Client: The target is a bacterial aldo/keto reductase: MSNPDSQPGKGTQPRIPLNDGTTMPQLGLGVWRTPADETADIVRYAADAGYLAVDTAAIYKNEEGVGDGLADRPGIYVTTKLWNDDQGYDATMRAFETSLRKLRREVLDLYLIHWPRAAEGRFVETWKAMVALQKDGRVRSIGVSNFRPEDLDRVIAATGVVPAVNQIELHPRFQQRALRAFHEKHGIRTESWSPLGQGQVLEDPVIAEIGRKYGKTPAQVVIRWHLDSGLIVIPKSVTPKRIVENISVFDFALDAEDMRRIAGLDRADGRIGPDPATF

The starting minibinder is: MKSFFDSPTTPRGRVRAKLDELKDEYGLEFLKEIFKKNDLPIGPAAEKDADLLVSHLLFFVPEALNMDDVDPGADPEDVFEAGLEVVEERFL

Here is the predicted structure of the unmutated complex.
Amino acid sequence: MSNPDSQPGKGTQPRIPLNDGTTMPQLGLGVWRTPADETADIVRYAADAGYLAVDTAAIYKNEEGVGDGLADRPGIYVTTKLWNDDQGYDATMRAFETSLRKLRREVLDLYLIHWPRAAEGRFVETWKAMVALQKDGRVRSIGVSNFRPEDLDRVIAATGVVPAVNQIELHPRFQQRALRAFHEKHGIRTESWSPLGQGQVLEDPVIAEIGRKYGKTPAQVVIRWHLDSGLIVIPKSVTPKRIVENISVFDFALDAEDMRRIAGLDRADGRIGPDPATF
Amino acid sequence: MKSFFDSPTTPRGRVRAKLDELKDEYGLEFLKEIFKKNDLPIGPAAEKDADLLVSHLLFFVPEALNMDDVDPGADPEDVFEAGLEVVEERFL
Repeated sequence: MSNPDSQPGKGTQPRIPLNDGTTMPQLGLGVWRTPADETADIVRYAADAGYLAVDTAAIYKNEEGVGDGLADRPGIYVTTKLWNDDQGYDATMRAFETSLRKLRREVLDLYLIHWPRAAEGRFVETWKAMVALQKDGRVRSIGVSNFRPEDLDRVIAATGVVPAVNQIELHPRFQQRALRAFHEKHGIRTESWSPLGQGQVLEDPVIAEIGRKYGKTPAQVVIRWHLDSGLIVIPKSVTPKRIVENISVFDFALDAEDMRRIAGLDRADGRIGPDPATF
Repeated sequence: MKSFFDSPTTPRGRVRAKLDELKDEYGLEFLKEIFKKNDLPIGPAAEKDADLLVSHLLFFVPEALNMDDVDPGADPEDVFEAGLEVVEERFL
């Protein structure tokens, strides 16, 4: 799907079409574990370094910092997420207003249900609230995170509205091929969290060898792999060096052999985060 | 099931081994108190399965071990090395 004009020069980055007629940047900054009192400076620095998107969540307790850091940058795409305790129609409406106020935005770009919590039985009503928020123009795009095919089937059946995005754990040792195929079939974009496997994949000899081939770090190779796989990716960093390193990925592309070698790294036991079936 | 990354040759795997020692010595309810004290989520299955709870705890190592002075820019391997010392000093 690569377009020669989509190979970015500095300041130009690909946007991914969503199933609601909008687009979003393919690469963004993740701010999980970014300290609340440093978040404004970190997101401002990232925006100055060329990031076009920031991914946060209510539970990260740093939405105010994101809002403060981006107050004069309304064009930066902002994602936040509804936390588990706020599921349910009315609770979602209240939590949304709180998040929007902290972010200092009148319209949110992307709002996600953070976890299905299917055993608690509230995520369908939560999704109905998300649909209402989008219909009312309060949120441009709505999606989910950590949803399984059965969870996705239920929200689609109940509302007729397909999530634009499902954000899931995804990295070279846990490639989620079955869920990605399900997403492609249903017009859902896949967004990777923990795209570097909390650093665990960066020591792999295959990734290191590919890095030497292009003069890139293992992190840059892995981020590029997400991009070349058609995935939306949100690497996290709080250090200036890594913030810049992680976006310096638009001057090369992996070839078919590189992609085949990385495909071979997938493992059934490669998950590092909570399993949505049990969390 | 343990992750591929839980090999005892890595800092993450060594932290896992120490958390398994806590699980074996103190049991499920002790591990759940770590999550509660640190305002961390417990999934319904993990409330009844100490092995799953250890896996979730491993993902939340800085928060669950109250590692307030961990450099937010630290490499993940350094975070796990510090976590190993905390588990050994505080609980074992």

Consultant: All structures and outcomes here are computed predictions, with no experimental confirmation.

Client: The first trial puts glutamine in place of the binder's Lys2, aspartate in place of Ser3 and asparagine in place of Glu77. Does this variant show enhanced predicted affinity?

Consultant: Lys2 grazes target Asp269, Ser3 hydrogen-bonds to the backbone of target Arg271, and Glu77 sits near the like-charged target Glu203. No, predicted affinity is diminished. The variant has no reliable pose, and the substitutions cannot be judged separately.

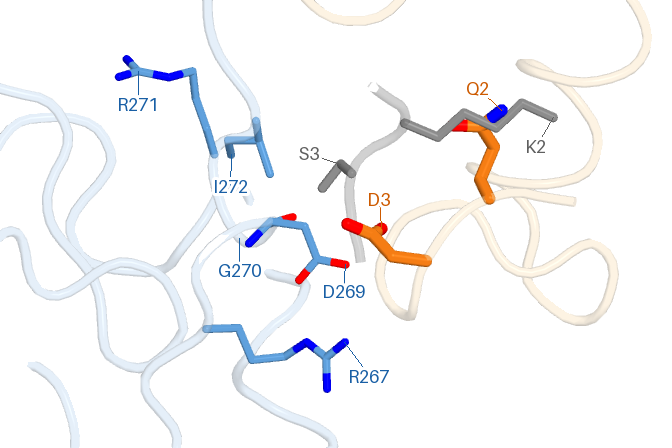
Aspartate in place of Ser3 and glutamine in place of Lys2 near target Asp269 and Arg271, overlaid on the earlier pose, with old side chains gray, new ones orange and target residues blue. These views use one predicted model apiece and draw its polar contacts as dashes; the discussion ignores those that don't recur across predictions.

Client: With tryptophan in place of Phe5, alanine in place of Gly43 and alanine in place of Pro76, should we expect improvement?

Consultant: Loop residue Phe5 nestles among target His171, Arg173, Gln200, Val201 and Ile272. Gly43 skims the target, and Pro76 meets target Gln198. No, expect a decline, with no dependable pose. Tryptophan may be too bulky, though either alanine could be responsible.

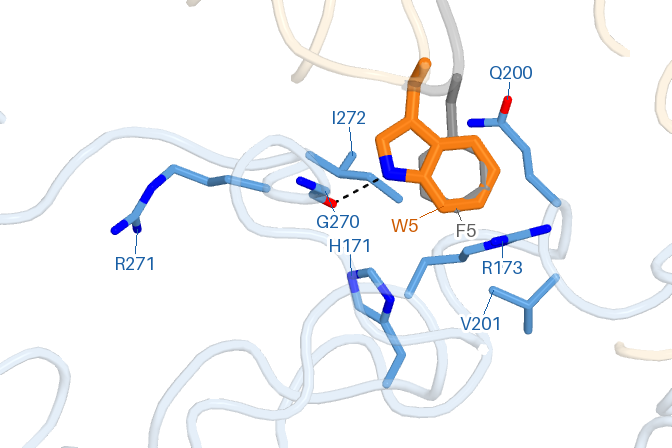
Tryptophan in place of Phe5, beside target His171, Arg173 and Ile272.

Client: Is tyrosine in place of Phe4 a gain, a loss or neutral for binding?

Consultant: This loop residue lies against target Arg173, Arg267 and Asp269, sharing a backbone hydrogen bond with the last. The prediction is neutral. Tyrosine keeps those contacts and hydrogen-bonds to Arg173, but the pose shifts and binder Arg12 loses its packing against target Ile272, perhaps cancelling the benefit.

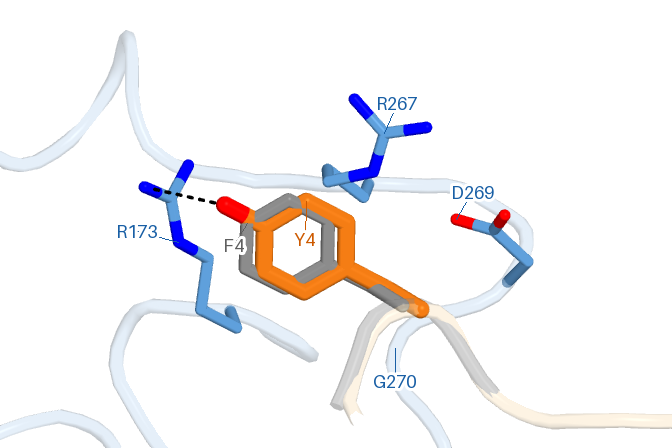
Tyrosine in place of Phe4, beside target Arg173, Arg267 and Asp269.

Client: How do you rate asparagine in place of Ser3, which bonds to the backbone of target Arg271?

Consultant: Most likely neutral, by the prediction. Asparagine makes the same hydrogen bond, so either small polar side chain seems to serve. The starting binder remains the best design so far.

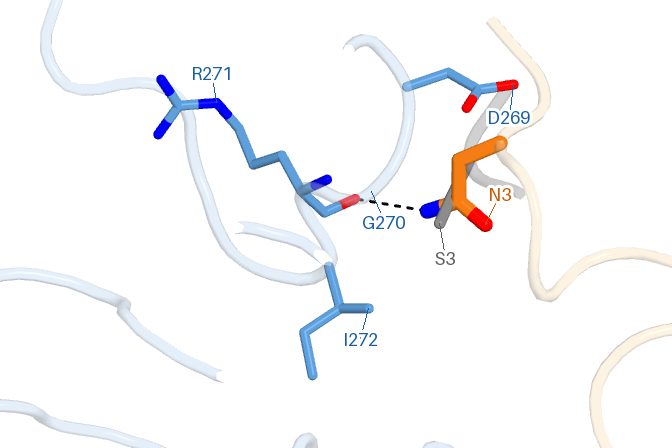
Asparagine in place of Ser3, near target Arg271.

Client: Is predicted affinity enhanced by serine in place of Pro41, leucine in place of Ala46 and tyrosine in place of Phe59?

Consultant: Pro41 rests on target Trp83 and Phe279, and Ala46 brushes target Thr278. Phe59, in helix 4, sits among target Trp32, Trp193, Gln198, Ile272, Gly273 and Pro274. No, it is diminished, and no convincing pose emerges. Burying a hydroxyl or losing proline's packing could be costly, but neither is tested alone.

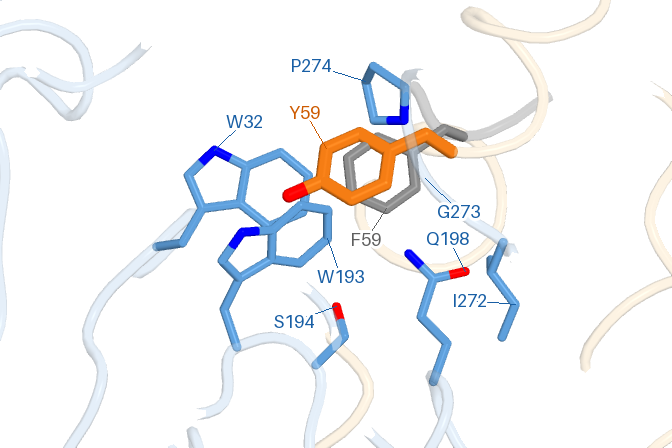
Tyrosine in place of Phe59, beside target Trp32, Trp193 and Pro274.

Client: Should we expect improvement from asparagine in place of Ala45, which meets target Thr278 from helix 3?

Consultant: No, expect a decline. The binder cannot be placed reliably. Possibly the spot is too tight for asparagine, which also favors helices less than alanine does.

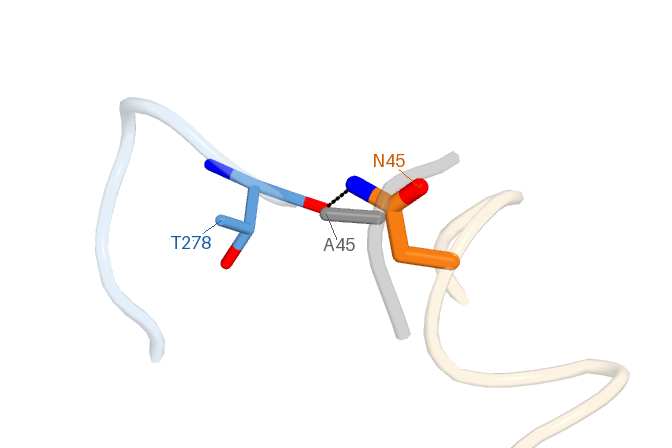
Asparagine in place of Ala45, beside target Thr278.

Client: How would you label phenylalanine in place of Pro62, a helix 4 residue lying against target Arg33?

Consultant: A predicted gain, and it is carried forward. The pose shifts, and the ring only grazes target Gln198 and Gln200. Such light contact hardly explains the result; removing proline, which lacks a backbone amide hydrogen, may let the helix settle better.

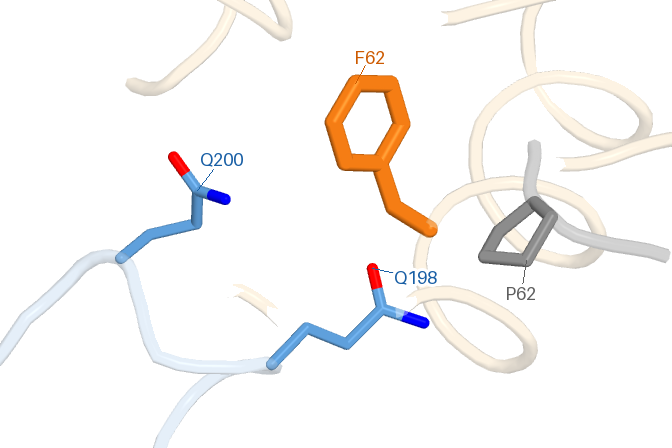
Phenylalanine in place of Pro62 near target Gln198 and Gln200, with the old binder overlaid on the new pose.

Client: On that design, rate methionine in place of Phe59.

Consultant: Phe59 still occupies the site lined by target Trp32 and Trp193, its backbone now bonding to target Gln198. Most likely very harmful to predicted binding. No trustworthy pose remains, suggesting that a flexible chain cannot replace a flat ring among these aromatic neighbors.

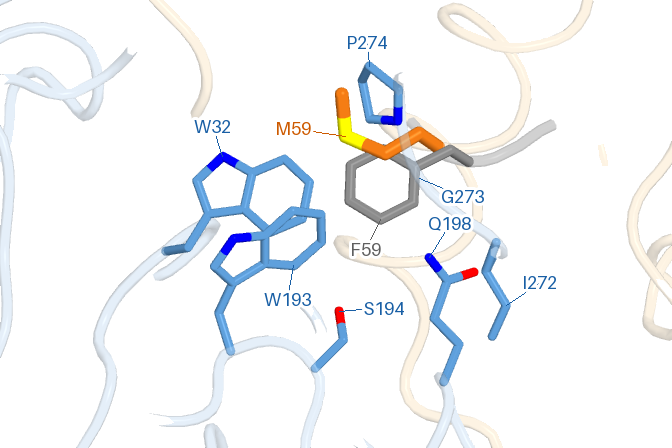
Methionine in place of Phe59, beside target Trp32, Trp193 and Gln198.

Client: Does arginine in place of Glu63 enhance predicted affinity over the best design so far?

Consultant: Glu63, in helix 4, leans on target Trp32 and Arg33 and hydrogen-bonds to target Gln198. No, it is greatly diminished. Arginine keeps Trp32 and bonds to target Tyr60 and, through its backbone, target Lys236, but loses Arg33 and Gln198. Binder Pro44 also leaves target Phe279. A positive charge probably sits poorly near the target's Arg33 and Lys236.

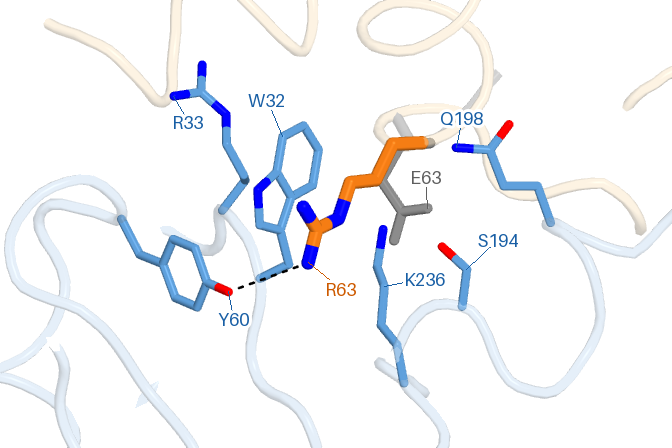
Arginine in place of Glu63, among target Trp32, Arg33, Tyr60 and Lys236.

Client: If we introduce glutamine in place of Arg12, should the binder improve?

Consultant: From helix 1, Arg12 contacts target Gln200 and Ile272 and hydrogen-bonds to target Gln198 and the Ile272 backbone. No, expect no meaningful change. Glutamine merely brushes Gln200, and binder Ser3 and Phe4 lose contacts too. The contacts do not explain why this costs so little. Arg12 stays.

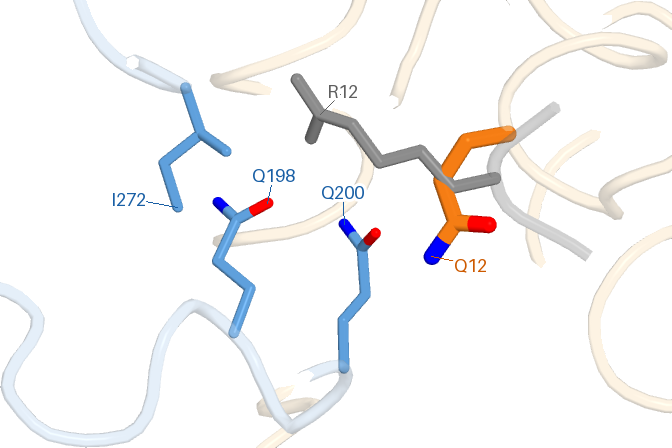
Glutamine in place of Arg12, near target Gln198, Gln200 and Ile272.

Client: Next come glutamate in place of Asp20, lysine in place of Glu33 and serine in place of Gly43. Gain, loss or neutral?

Consultant: Asp20 and Glu33, in helices 1 and 2, have no lasting target contact, while loop residue Gly43 skims target Arg117, Thr278 and Phe279. A predicted gain, and all three are kept. Serine hydrogen-bonds to the Thr278 backbone and rests against Phe279, which binder Pro44 releases. As the only new residue touching the target, it is a plausible cause, but it is not isolated.

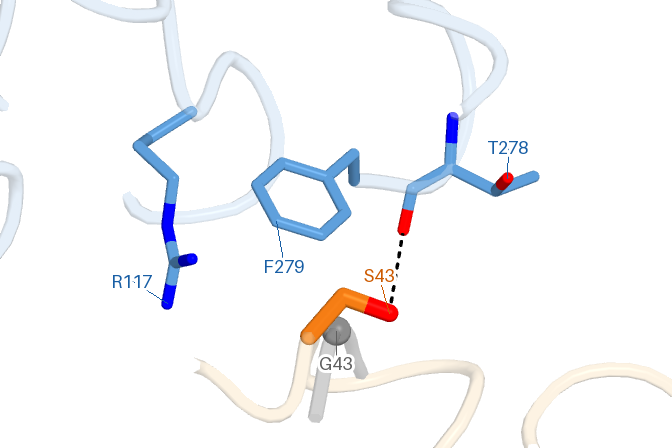
Serine in place of Gly43, beside target Arg117, Thr278 and Phe279.

Client: Rate glycine in place of Ala74, a loop residue without a persistent target contact.

Consultant: Neutral is the expectation, so Ala74 stays. Glycine makes no lasting contact either. Binder Glu63 loses its packing against target Arg33, while binder Asn66 and Met67 trade partners, apparently without net effect.

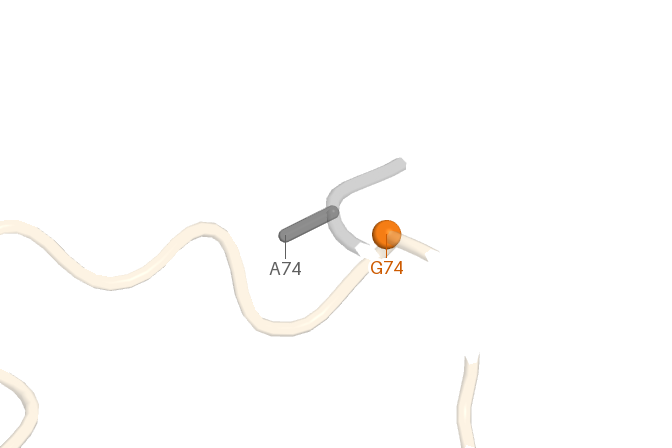
Glycine in place of Ala74, with no target residue close enough to draw.

Client: Does glycine in place of Glu63 show enhanced predicted affinity?

Consultant: Glu63 now has a salt bridge to target Lys236, besides touching target Trp32, Arg33 and Gln198. No, it is sharply diminished, with no credible pose. Glycine may loosen the helix, but arginine's similar decline suggests that the acidic side chain itself matters.

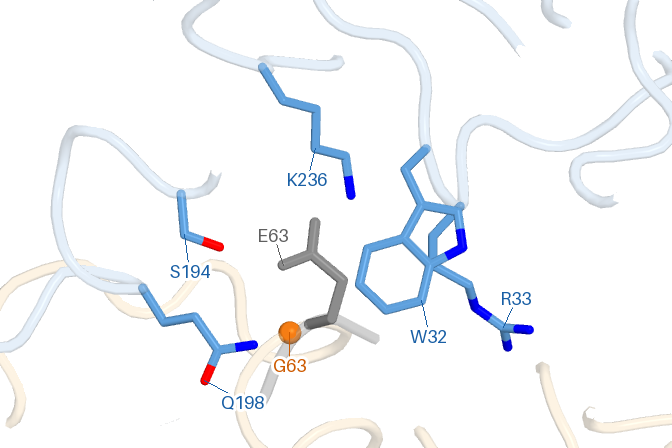
Glycine in place of Glu63, overlaid on the earlier pose near target Arg33, Gln198 and Lys236.

Client: Should we expect improvement with leucine in place of Ser3, still bonded to the backbone of target Arg271?

Consultant: No, expect a decline. Leucine contacts target Glu203 instead, and binder Phe4 loses its packing against target Arg173 and Arg267 and its backbone bond to target Asp269. A small, uncharged polar residue probably helps position this loop, which fits the tolerance of asparagine.

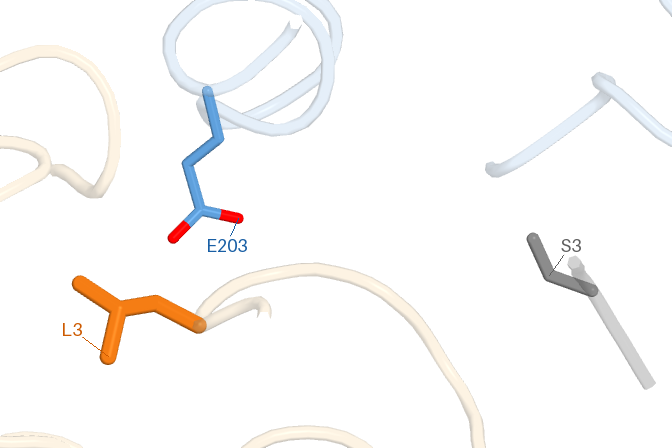
Leucine in place of Ser3 near target Glu203, with the old binder overlaid on the new pose.

Client: How would you label glutamate in place of Lys33, a reversal at a position with no lasting target contact?

Consultant: Predicted neutral, so Lys33 stays. Glutamate also stays off the target, and binder Pro72 loses contact with target Leu202. The earlier gain therefore probably comes from Ser43, Glu20 or both.

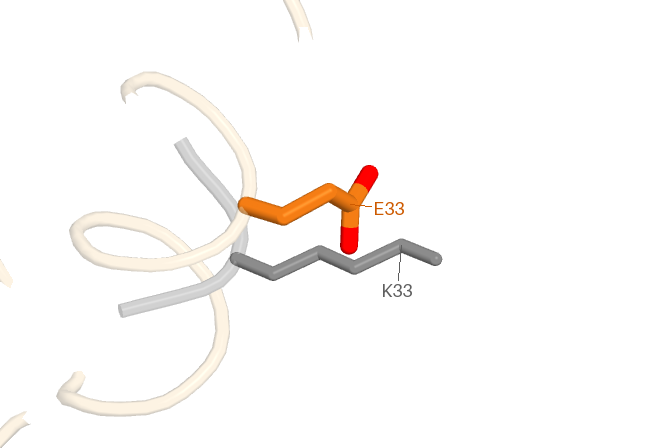
Glutamate in place of Lys33, with no target residue close enough to draw.

Client: Rate methionine in place of Phe59, this time in the design carrying Ser43.

Consultant: Phe59 has the same neighbors, including target Trp32, Trp193 and Pro274. Most likely harmful, with another large predicted loss and no reliable pose. The repeat supports the inference that this site needs the ring's shape as well as its hydrophobicity.

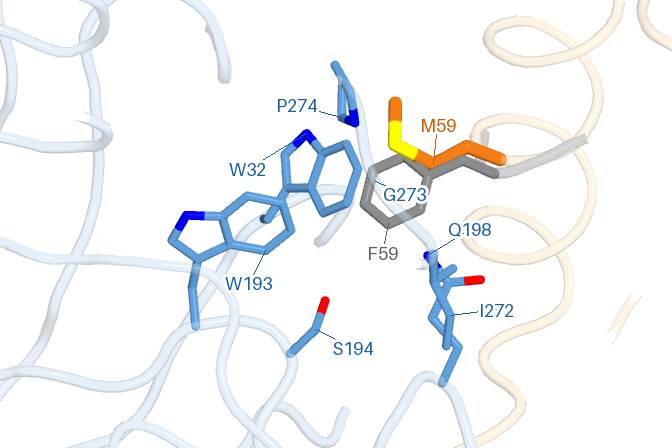
Methionine in place of Phe59, among target Trp32, Trp193 and Pro274.

Client: Leu65, in helix 4, makes no persistent target contact. Does alanine in place of Leu65 enhance predicted affinity?

Consultant: Yes, it is enhanced, and the substitution is kept. Alanine also stays off the target, but binder Phe62 now settles against target Gln198 and Gln200, and binder Asp69 bonds to the backbone of target Thr239, while binder Met67 leaves Gln198. The effect seems indirect: a smaller side chain may let the helix and following loop fit more closely.

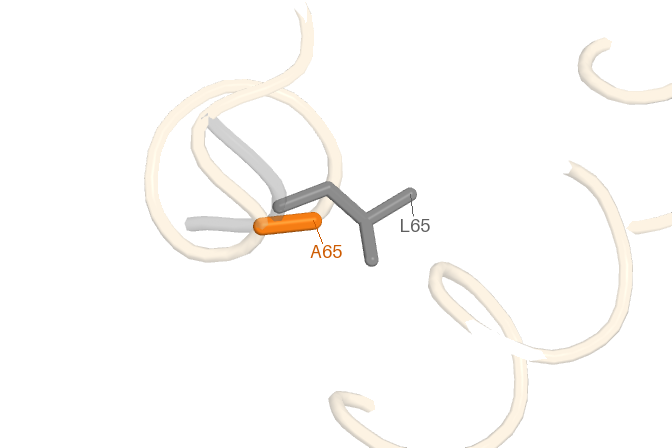
Alanine in place of Leu65, with no target residue close enough to draw.

Client: Which design is best overall?

Consultant: The one carrying Glu20, Lys33, Ser43, Phe62 and Ala65, predicted to be far better than the start, with a confidently modelled interface: MKSFFDSPTTPRGRVRAKLEELKDEYGLEFLKKIFKKNDLPISPAAEKDADLLVSHLLFFVFEAANMDDVDPGADPEDVFEAGLEVVEERFL

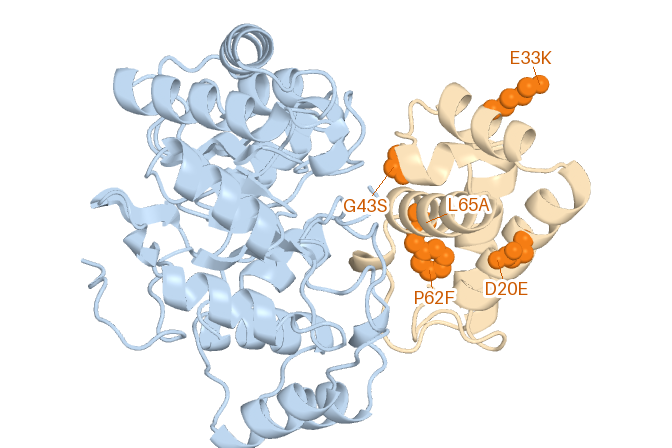
The final complex, with the target pale blue, the binder pale orange and side chains that differ from the start as orange spheres.

Client: What does this target want from a binder?

Consultant: The predictions chiefly favor two residues in helix 4: Phe59, a ring against target Trp32 and Trp193, and Glu63, an acid reaching target Gln198 and Lys236. Nearby, they prefer phenylalanine to proline at binder position 62, and alanine to leucine at 65.

They also favor serine or asparagine at position 3, an aromatic ring at 4, alanine at 45 and possibly serine at 43. In the modelled complex, Phe5 packs extensively, and Asp69 and Asp71 meet target Arg242, although no trial isolates these three.

The predictions argue against methionine at 59, arginine or glycine at 63, leucine at 3 and asparagine at 45. They give little reason to pursue hydrogen bonds for their own sake, since adding one at position 4 or losing those at 12 leaves expected binding about the same.